Q: The site on this head-closure protein, from an unclassified Caudoviricetes virus, mixes hydroxyl and acidic groups with nonpolar side chains. How can a nanobody cover the greasy parts while compensating the polar ones for the water they lose?

The target, possibly a single domain of the protein, is: MAKTLPDIYISSEDGWVDLSSASSIPEGTRFDIQVKTSVWVLLHESNTKPSDTETSGRLLSNFPQPTSKATIPTGSLKIWAKARPAGAYTTAVLSLQEV

The starting nanobody is: QVQLVESGGGLVQAGDSLRLSCAASGRSFRFALMGWFRQALGKEREFVAVINTLDGTTYYTDSVKGRFTISRDNAKNTVYLQMNSLKPEDTAVYYCARRVLVYTDDYDEAKKYQYWGQGTQVTVSS

Co-folded model of the target and the binder:
Amino acid sequence: MAKTLPDIYISSEDGWVDLSSASSIPEGTRFDIQVKTSVWVLLHESNTKPSDTETSGRLLSNFPQPTSKATIPTGSLKIWAKARPAGAYTTAVLSLQEV
Amino acid sequence: QVQLVESGGGLVQAGDSLRLSCAASGRSFRFALMGWFRQALGKEREFVAVINTLDGTTYYTDSVKGRFTISRDNAKNTVYLQMNSLKPEDTAVYYCARRVLVYTDDYDEAKKYQYWGQGTQVTVSS
Repeated sequence: MAKTLPDIYISSEDGWVDLSSASSIPEGTRFDIQVKTSVWVLLHESNTKPSDTETSGRLLSNFPQPTSKATIPTGSLKIWAKARPAGAYTTAVLSLQEV
Repeated sequence: QVQLVESGGGLVQAGDSLRLSCAASGRSFRFALMGWFRQALGKEREFVAVINTLDGTTYYTDSVKGRFTISRDNAKNTVYLQMNSLKPEDTAVYYCARRVLVYTDDYDEAKKYQYWGQGTQVTVSS
């Protein structure tokens, strides 16, 4: 059943955040992500928490607009999100929607 | 990496007060749910209190309402738990915990918290 979930606020100092533990979305559920901020979010799919130096993943931001959204398919592993600073701004806001 | 350091635990008598402190590193304090959990010997870790550091909203488990107050000092990146009218049943290791900010009903679920302190012992003698 599709539903919009509460927004998640990830600061760059939070490191890698498992979206299934930060939200009500169970692991393996299909959902959409939209990054609502210019602070960038790196997404990484793995059953284990990525290292602090991990750079591989999908990079999302509300600026530029075409790269602000991702769809996570059913059956995915854990989706880890990490905020990257944008100048003085260090907190990203993510909208999640179960579809 | 966010680090949480608790202090203020100790041995007190029933009816006494204690104030626990939890200092958080970095900027992560401002956009967080900061909570206290406790674990008595032989029991599961249980929720005590939480504060939303952005807007100041608080929640408490029923057994501590009216006796415990959670508060924050944003300038010091510190969360406090003022514990009044302590009872032997309050004896436990108290843990400070942090999770990313989300407006949610599951604020009392320990598995949702990403960072934990080492714990501070509170012992209340009769």

A: The structures and binding effects here all come from computation, not measurement. The starting nanobody, our first working design, has no reliable predicted pose on the target. Residues are numbered sequentially along each chain, not by an antibody scheme, and all mutations are in the binder.

Q: Is binding enhanced by S28M in CDR1 with K111L and Y115L in CDR3?

A: No, predicted binding is diminished. Each mutation swaps a polar group for a nonpolar side chain, but neither design docks convincingly, so no contacts explain the loss. The working design stays.

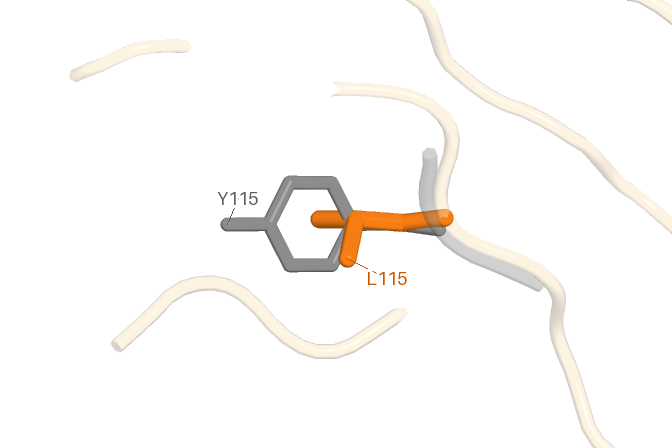
Y115L, with the old binder laid onto the new pose, has the old side chain gray and the new orange, and no target residue (blue in other close-ups) near enough to draw. Dashes in these pictures mark polar contacts in a single prediction; the text counts only contacts that most of the models share.

Q: Do F31Y in CDR1 and V100L and D105N in CDR3 favour or disfavour binding?

A: They are predicted to disfavour it. They add a ring hydroxyl, lengthen an aliphatic side chain and remove a negative charge, and the pose remains uncertain.

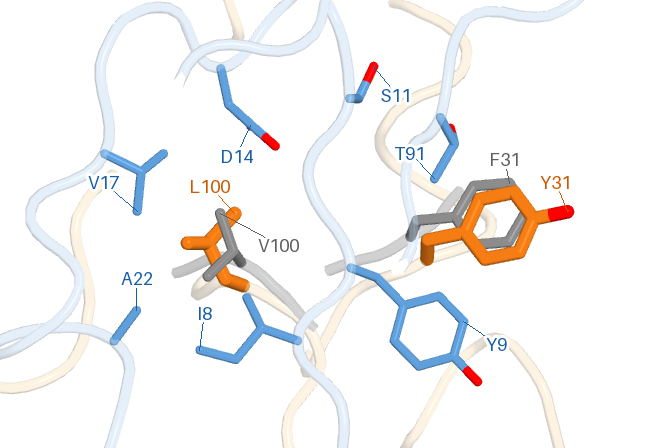
V100L and F31Y are shown with target residues including Ile8, Tyr9, Val17 and Thr91.

Q: With F31Y, V100I and the CDR2 mutation T53N, does the binder become less sticky?

A: Yes, less sticky in the prediction. Isoleucine keeps valine's branching near the backbone, yet no trustworthy pose emerges. F31Y recurs here, but its effect cannot be separated from its companions'.

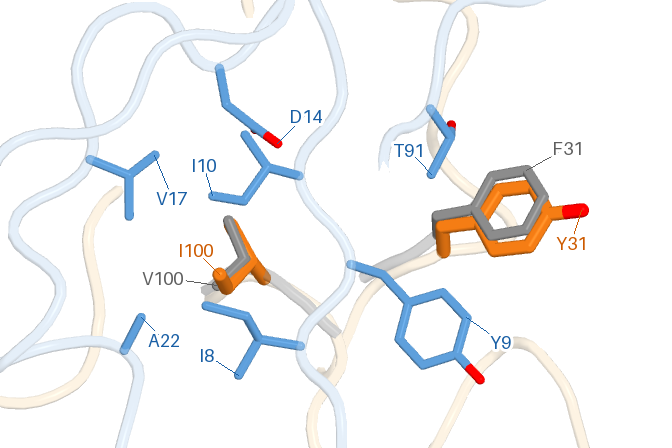
V100I and F31Y appear with target residues including Ile8, Tyr9, Ile10 and Val17.

Q: Is the version with S28H and, in CDR3, R98H a better binder than the working design?

A: No, it is expected to be poorer. Histidine is bulkier than serine, and shorter and much less often charged than arginine. Without a dependable pose, neither change can be singled out.

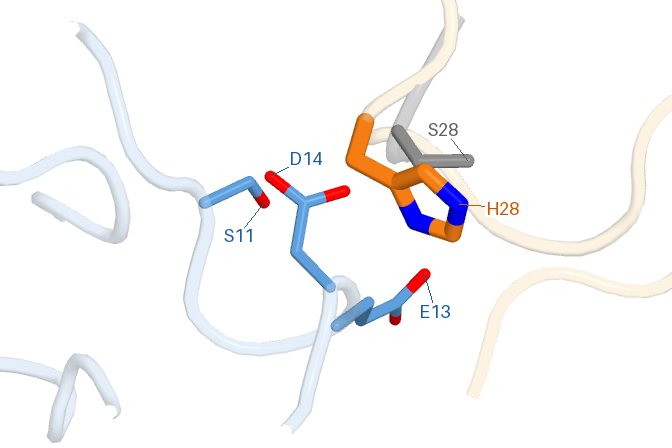
S28H is shown with the target's Ser11, Glu13 and Asp14.

Q: Would F31S with R99L in CDR3 leave the nanobody binding any differently?

A: Yes, more weakly, by prediction. CDR1 loses an aromatic ring and CDR3 a positive charge, while the binder's placement stays unresolved.

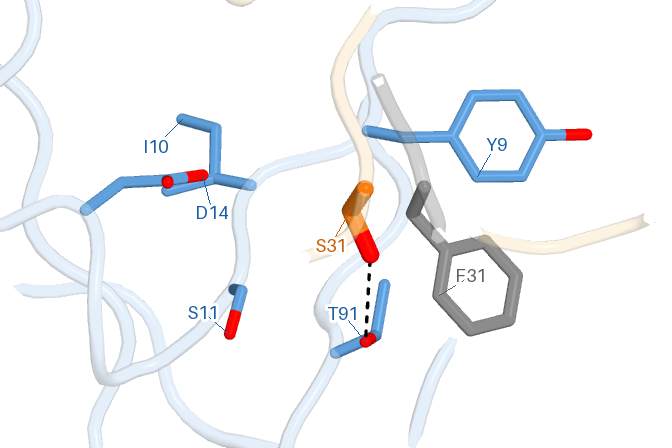
F31S appears with target residues including Tyr9, Ser11 and Thr91.

Q: Say what G26N in CDR1 with L101I and Y103F in CDR3 does to the interaction.

A: It loosens the modelled interaction. A flexible glycine and a hydroxyl go, and an aliphatic branch moves. There are no reliable contacts to tie the loss to any of them.

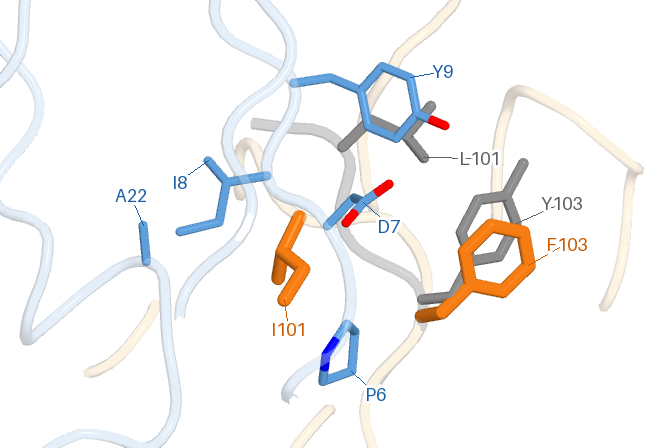
L101I and Y103F are shown with target residues including Pro6, Ile8 and Tyr9.

Q: Is binding enhanced by V100A, Y103I and Y115F, all in CDR3?

A: No, computed binding is diminished. Trimming the valine and replacing both tyrosines reduces the loop's bulk and hydrogen-bonding capacity, without settling it on the target.

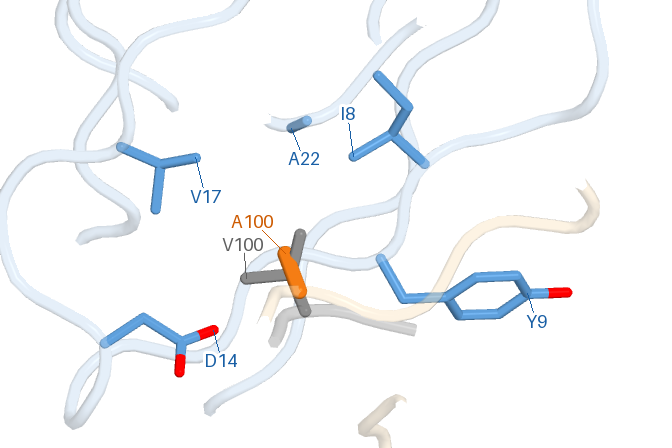
V100A appears with target residues including Ile8, Val17 and Ala22.

Q: Comment on whether R99K, V100A and Y103R favour or disfavour binding.

A: They disfavour it in the prediction. CDR3 gains positive charge, which might seem to suit a site with acidic residues, but the variant finds no convincing pose.

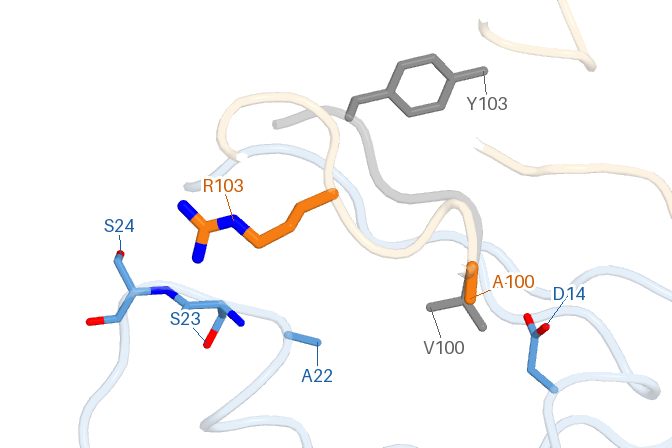
Y103R and V100A, with the old binder laid onto the new pose, are shown with the target's Asp14, Ala22, Ser23 and Ser24.

Q: With G26S and L101F, does the binder become less sticky?

A: Yes, it is modelled as less sticky. Serine restricts the backbone more than glycine, and phenylalanine adds an aromatic face, but the docking is too uncertain to supply a reason.

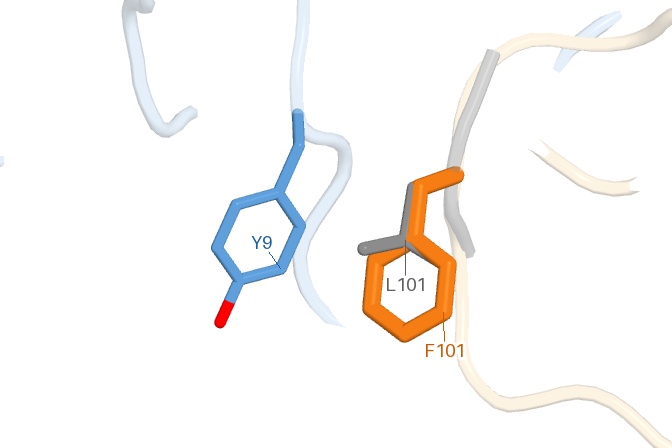
L101F is shown with the target's Tyr9.

Q: Is the version with S28G, F31Q and the CDR3 mutation K112E a better binder?

A: No, it is predicted to be poorer. CDR1 gains flexibility and trades a ring for an amide, while a CDR3 charge reverses. Contacts again offer no explanation, and the starting sequence remains the working design.

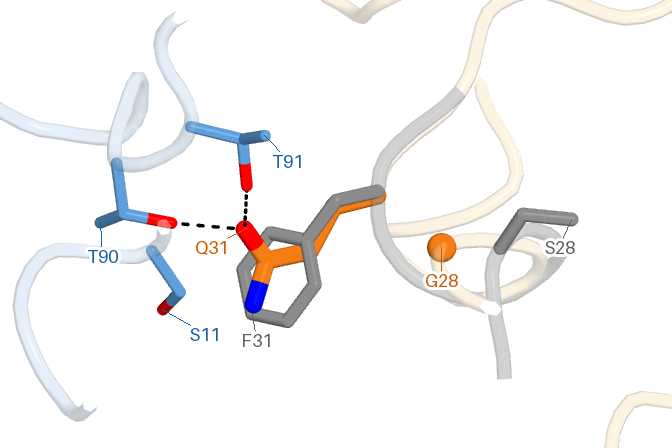
F31Q and S28G, with the old binder laid onto the new pose, appear with the target's Ser11, Thr90 and Thr91.

Q: Would V100P, V102M and K112H, all in CDR3, leave it binding any differently?

A: Yes, far more strongly in the prediction, and this becomes the working design. A credible pose now appears. The binder's Pro100 rests against the target's Ile8, Val17 and Ala22, and its Met102 lies against the target's Pro6 and Ser23. Its His112 hydrogen-bonds to the target backbone at Ser21 and Ser23.

Proline may stiffen the loop while fitting a compact ring onto a nonpolar patch, and flexible methionine may extend that coverage. Since the mutations arrive together, none takes the credit alone.

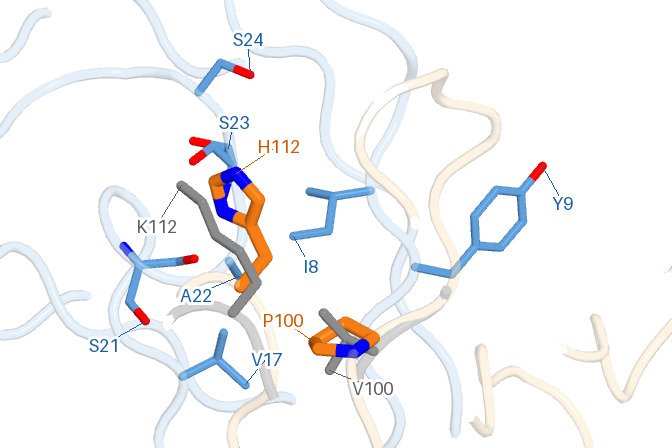
V100P and K112H are shown with target residues including Ile8, Val17, Ser21, Ala22 and Ser23.

Q: Say what F31Y, M102V and H112K do to that interaction.

A: They loosen it greatly in the model, so the working design stays. The binder's Phe31 sits against the target's Tyr9 and Thr91 beforehand, with Met102 and His112 making the contacts just described. Afterwards there is no reliable pose. Pro100 is evidently not enough in this setting, though the two reversions cannot be disentangled from the added hydroxyl.

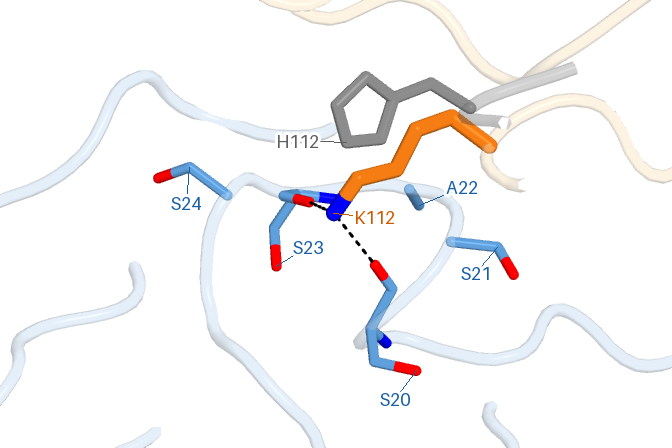
H112K appears with the target's stretch from Ser20 to Ser24.

Q: Is binding enhanced by R30D and F31T in CDR1?

A: Yes, predicted binding is enhanced, and both are carried forward. The binder's Arg30 has no stable contact, whereas Asp30 grazes the target's Ser11. Thr31 only brushes the target's Tyr9, Ser11 and Thr91, giving up phenylalanine's closer packing. Elsewhere, the binder's Met102 gains the target's Ile8, while backbone hydrogen bonds from binder Ser28 to target Glu13 and from binder Lys111 to target Ser21 disappear.

These contacts do not clearly explain the gain. Smaller CDR1 side chains perhaps let CDR3 seat better.

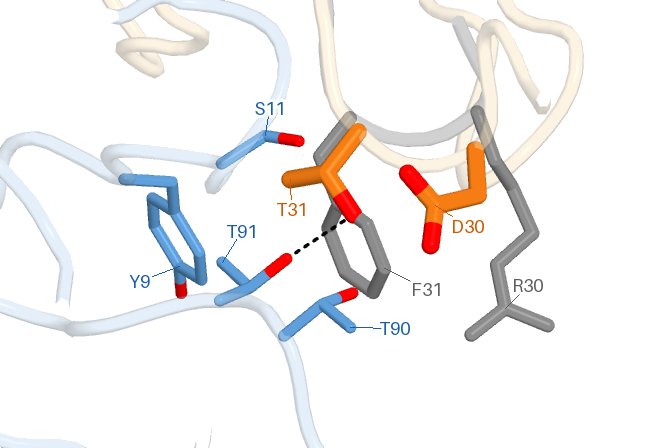
F31T and R30D are shown with the target's Tyr9, Ser11, Thr90 and Thr91.

Q: Do L33V in CDR1 and K111R and Q114H in CDR3 favour or disfavour binding?

A: They are predicted to disfavour it heavily, and are not kept. In the working design, Leu33 has no lasting target contact, Lys111 skims the target's Ser21, and Gln114 skims the target's Val17, Ser21 and Ala22. The variant loses its defined pose, which such light contacts hardly explain.

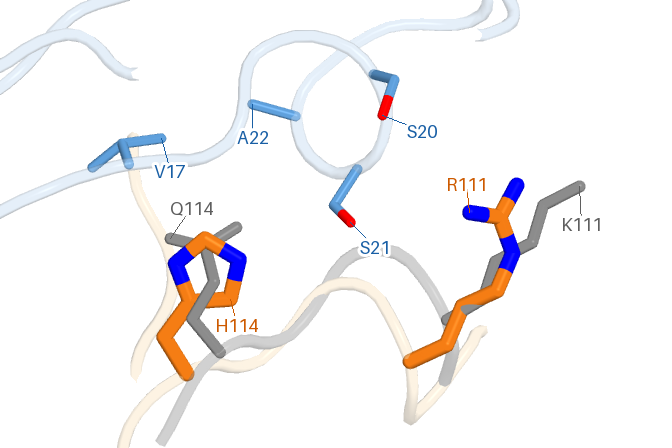
Q114H and K111R appear with the target's Val17, Ser20, Ser21 and Ala22.

Q: With K111R and Q114H joined by D105N instead, does the binder become less sticky?

A: Yes, far less sticky by prediction, and again it cannot be placed with confidence. The binder's Asp105 has no consistent target contact, so any role for its charge may be indirect. The pair of mutations shared with the previous variant could contribute, but neither variant isolates it. The working design is unchanged.

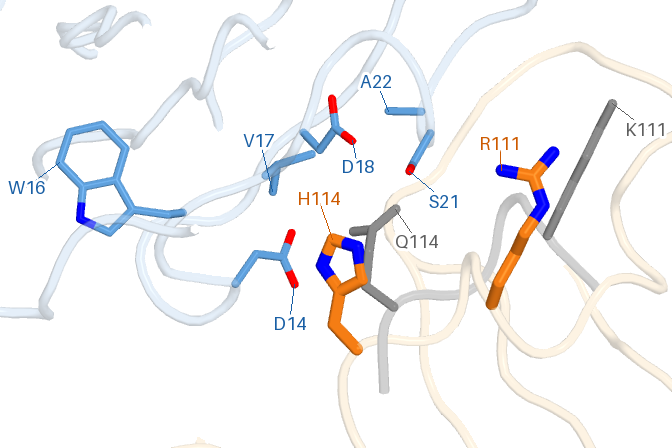
Q114H and K111R are shown with target residues including Asp14, Val17 and Ser21.

Q: Is the K111R, Q114H and Y115V version a better binder than the working design?

A: Yes, it is the better binder in the prediction, and becomes the working design. Beforehand, the binder's Tyr115 leans on the target's Asp14 and hydrogen-bonds to its backbone. Val115 makes no stable contact, but His114 takes over that bond and packs against the target's Asp14 and Val17. Arg111 only grazes the target's Ser21 and Ser23.

The binder's N-terminus also engages, with Gln1 against target Asp14 and Val2 bonded backbone to backbone with target Glu13. Its His112 loses contact with target Ser23.

Removing the bulky tyrosine may make room for His114, which would fit both losses where Tyr115 remains. Alternatively, L33V and D105N may each be harmful themselves.

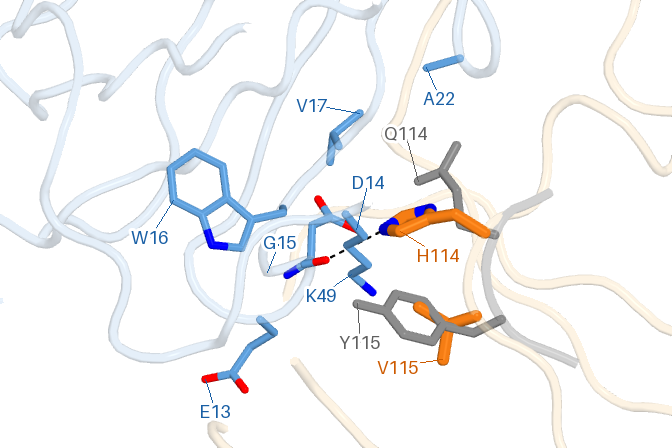
Q114H and Y115V appear with target residues including Glu13, Asp14, Val17 and Lys49.

Q: Would G26A and R99P leave the nanobody binding any differently?

A: Yes, far more weakly, as modelled, so neither is kept. The binder's Gly26 lightly touches the target's Glu13, and its Arg99 hydrogen-bonds to the backbone of target Ala22. The variant has no dependable pose. Proline cannot donate that bond, and both mutations restrict the backbone, so lost bonding or altered loop shape could be responsible.

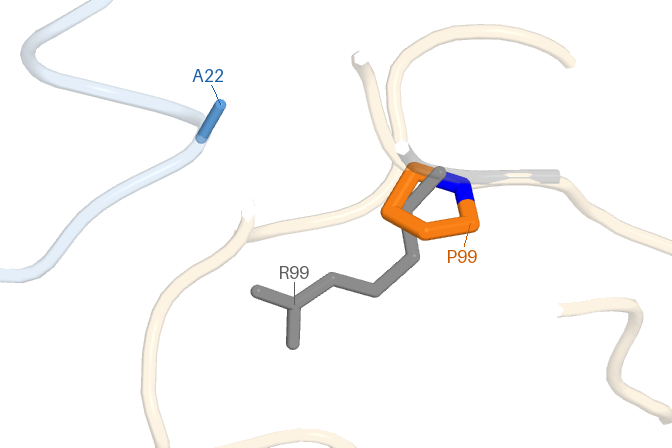
R99P, with the variant laid onto the earlier design's pose, is shown with the target's Ala22.

Q: Say what M102V and H112K, on their own, do to the interaction.

A: They loosen the predicted interaction, and the working design stays. Val102 keeps methionine's contacts with the target's Pro6 and Ile8 but no longer reaches Ser23. Lys112 bonds to the target backbone at Ser23 rather than Ser21. The binder's Arg99 also loses its bond to target Ala22, and its Pro100 loses its packing on target Ile8 and Ala22. This suggests that Met102, His112 or both help seat the rest of the loop.

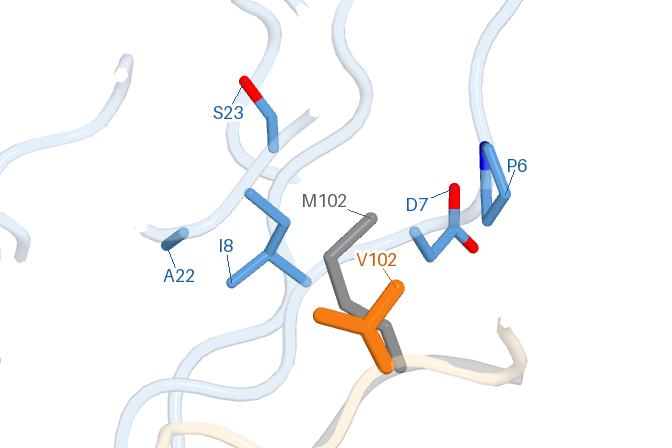
M102V appears with target residues including Pro6, Ile8 and Ser23.

Q: Is binding enhanced by R98Y and Y103F?

A: No, predicted binding is greatly diminished. In the working design, Arg98 lies against the target's Glu13 and forms a salt bridge with its Asp14, while Tyr103 rests on the target's Tyr9. The variant has no credible pose. Losing a positive charge beside two acidic residues is a plausible cause, although the missing hydroxyl at binder position 103 may also matter.

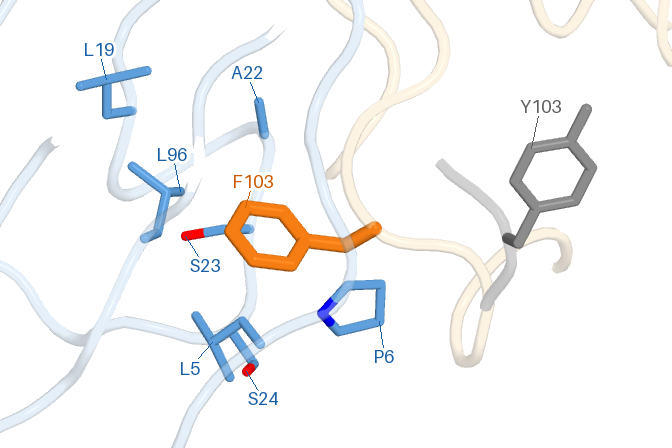
Y103F, with the variant laid onto the earlier design's pose, is shown with target residues including Pro6, Ala22 and Ser23.

Q: Which design comes out best overall?

A: The working design carrying R30D, F31T, V100P, V102M, K111R, K112H, Q114H and Y115V. It is predicted to bind far better than the start, with moderate confidence in its interface.

Its sequence is: QVQLVESGGGLVQAGDSLRLSCAASGRSFDTALMGWFRQALGKEREFVAVINTLDGTTYYTDSVKGRFTISRDNAKNTVYLQMNSLKPEDTAVYYCARRPLMYTDDYDEARHYHVWGQGTQVTVSS

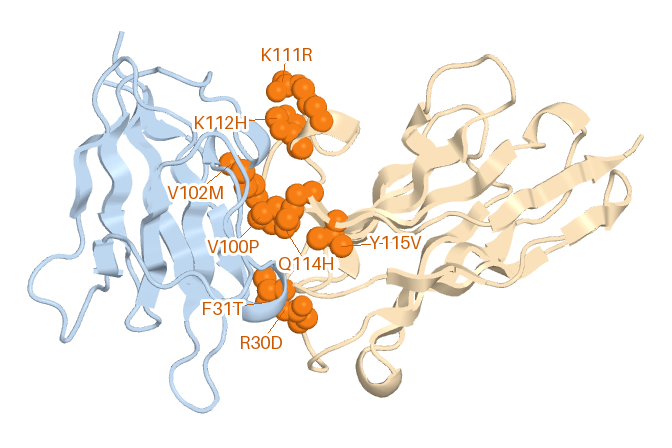
The whole final complex is shown with the target pale blue, the binder pale orange and the side chains that differ from the start as orange spheres.

Q: What does this target want from a binder?

A: The predictions favour a CDR3 that covers the nonpolar surface: compact proline at binder position 100 against target Ile8, Val17 and Ala22, and long, flexible methionine at 102 across target Pro6, Ile8 and Ser23. The binder's Leu101 and Tyr103 meet target Tyr9, with Leu101 also pairing backbone to backbone.

Around that patch, they favour polar partners. The binder's Arg98 answers the charge of target Asp14, while its Arg99, His112 and His114 bond to the target backbone at Ala22, Ser21 and Asp14 respectively. Smaller polar residues suit CDR1: in the final design, Asp30 bonds to target Ser11, and Thr31 sits against target Tyr9 and Thr91.

The predictions argue against replacing the binder's arginines at 98 and 99, restoring Val102 with Lys112, or leaving bulky Tyr115 beside His114. Each caution is an inference from mutations made in combination.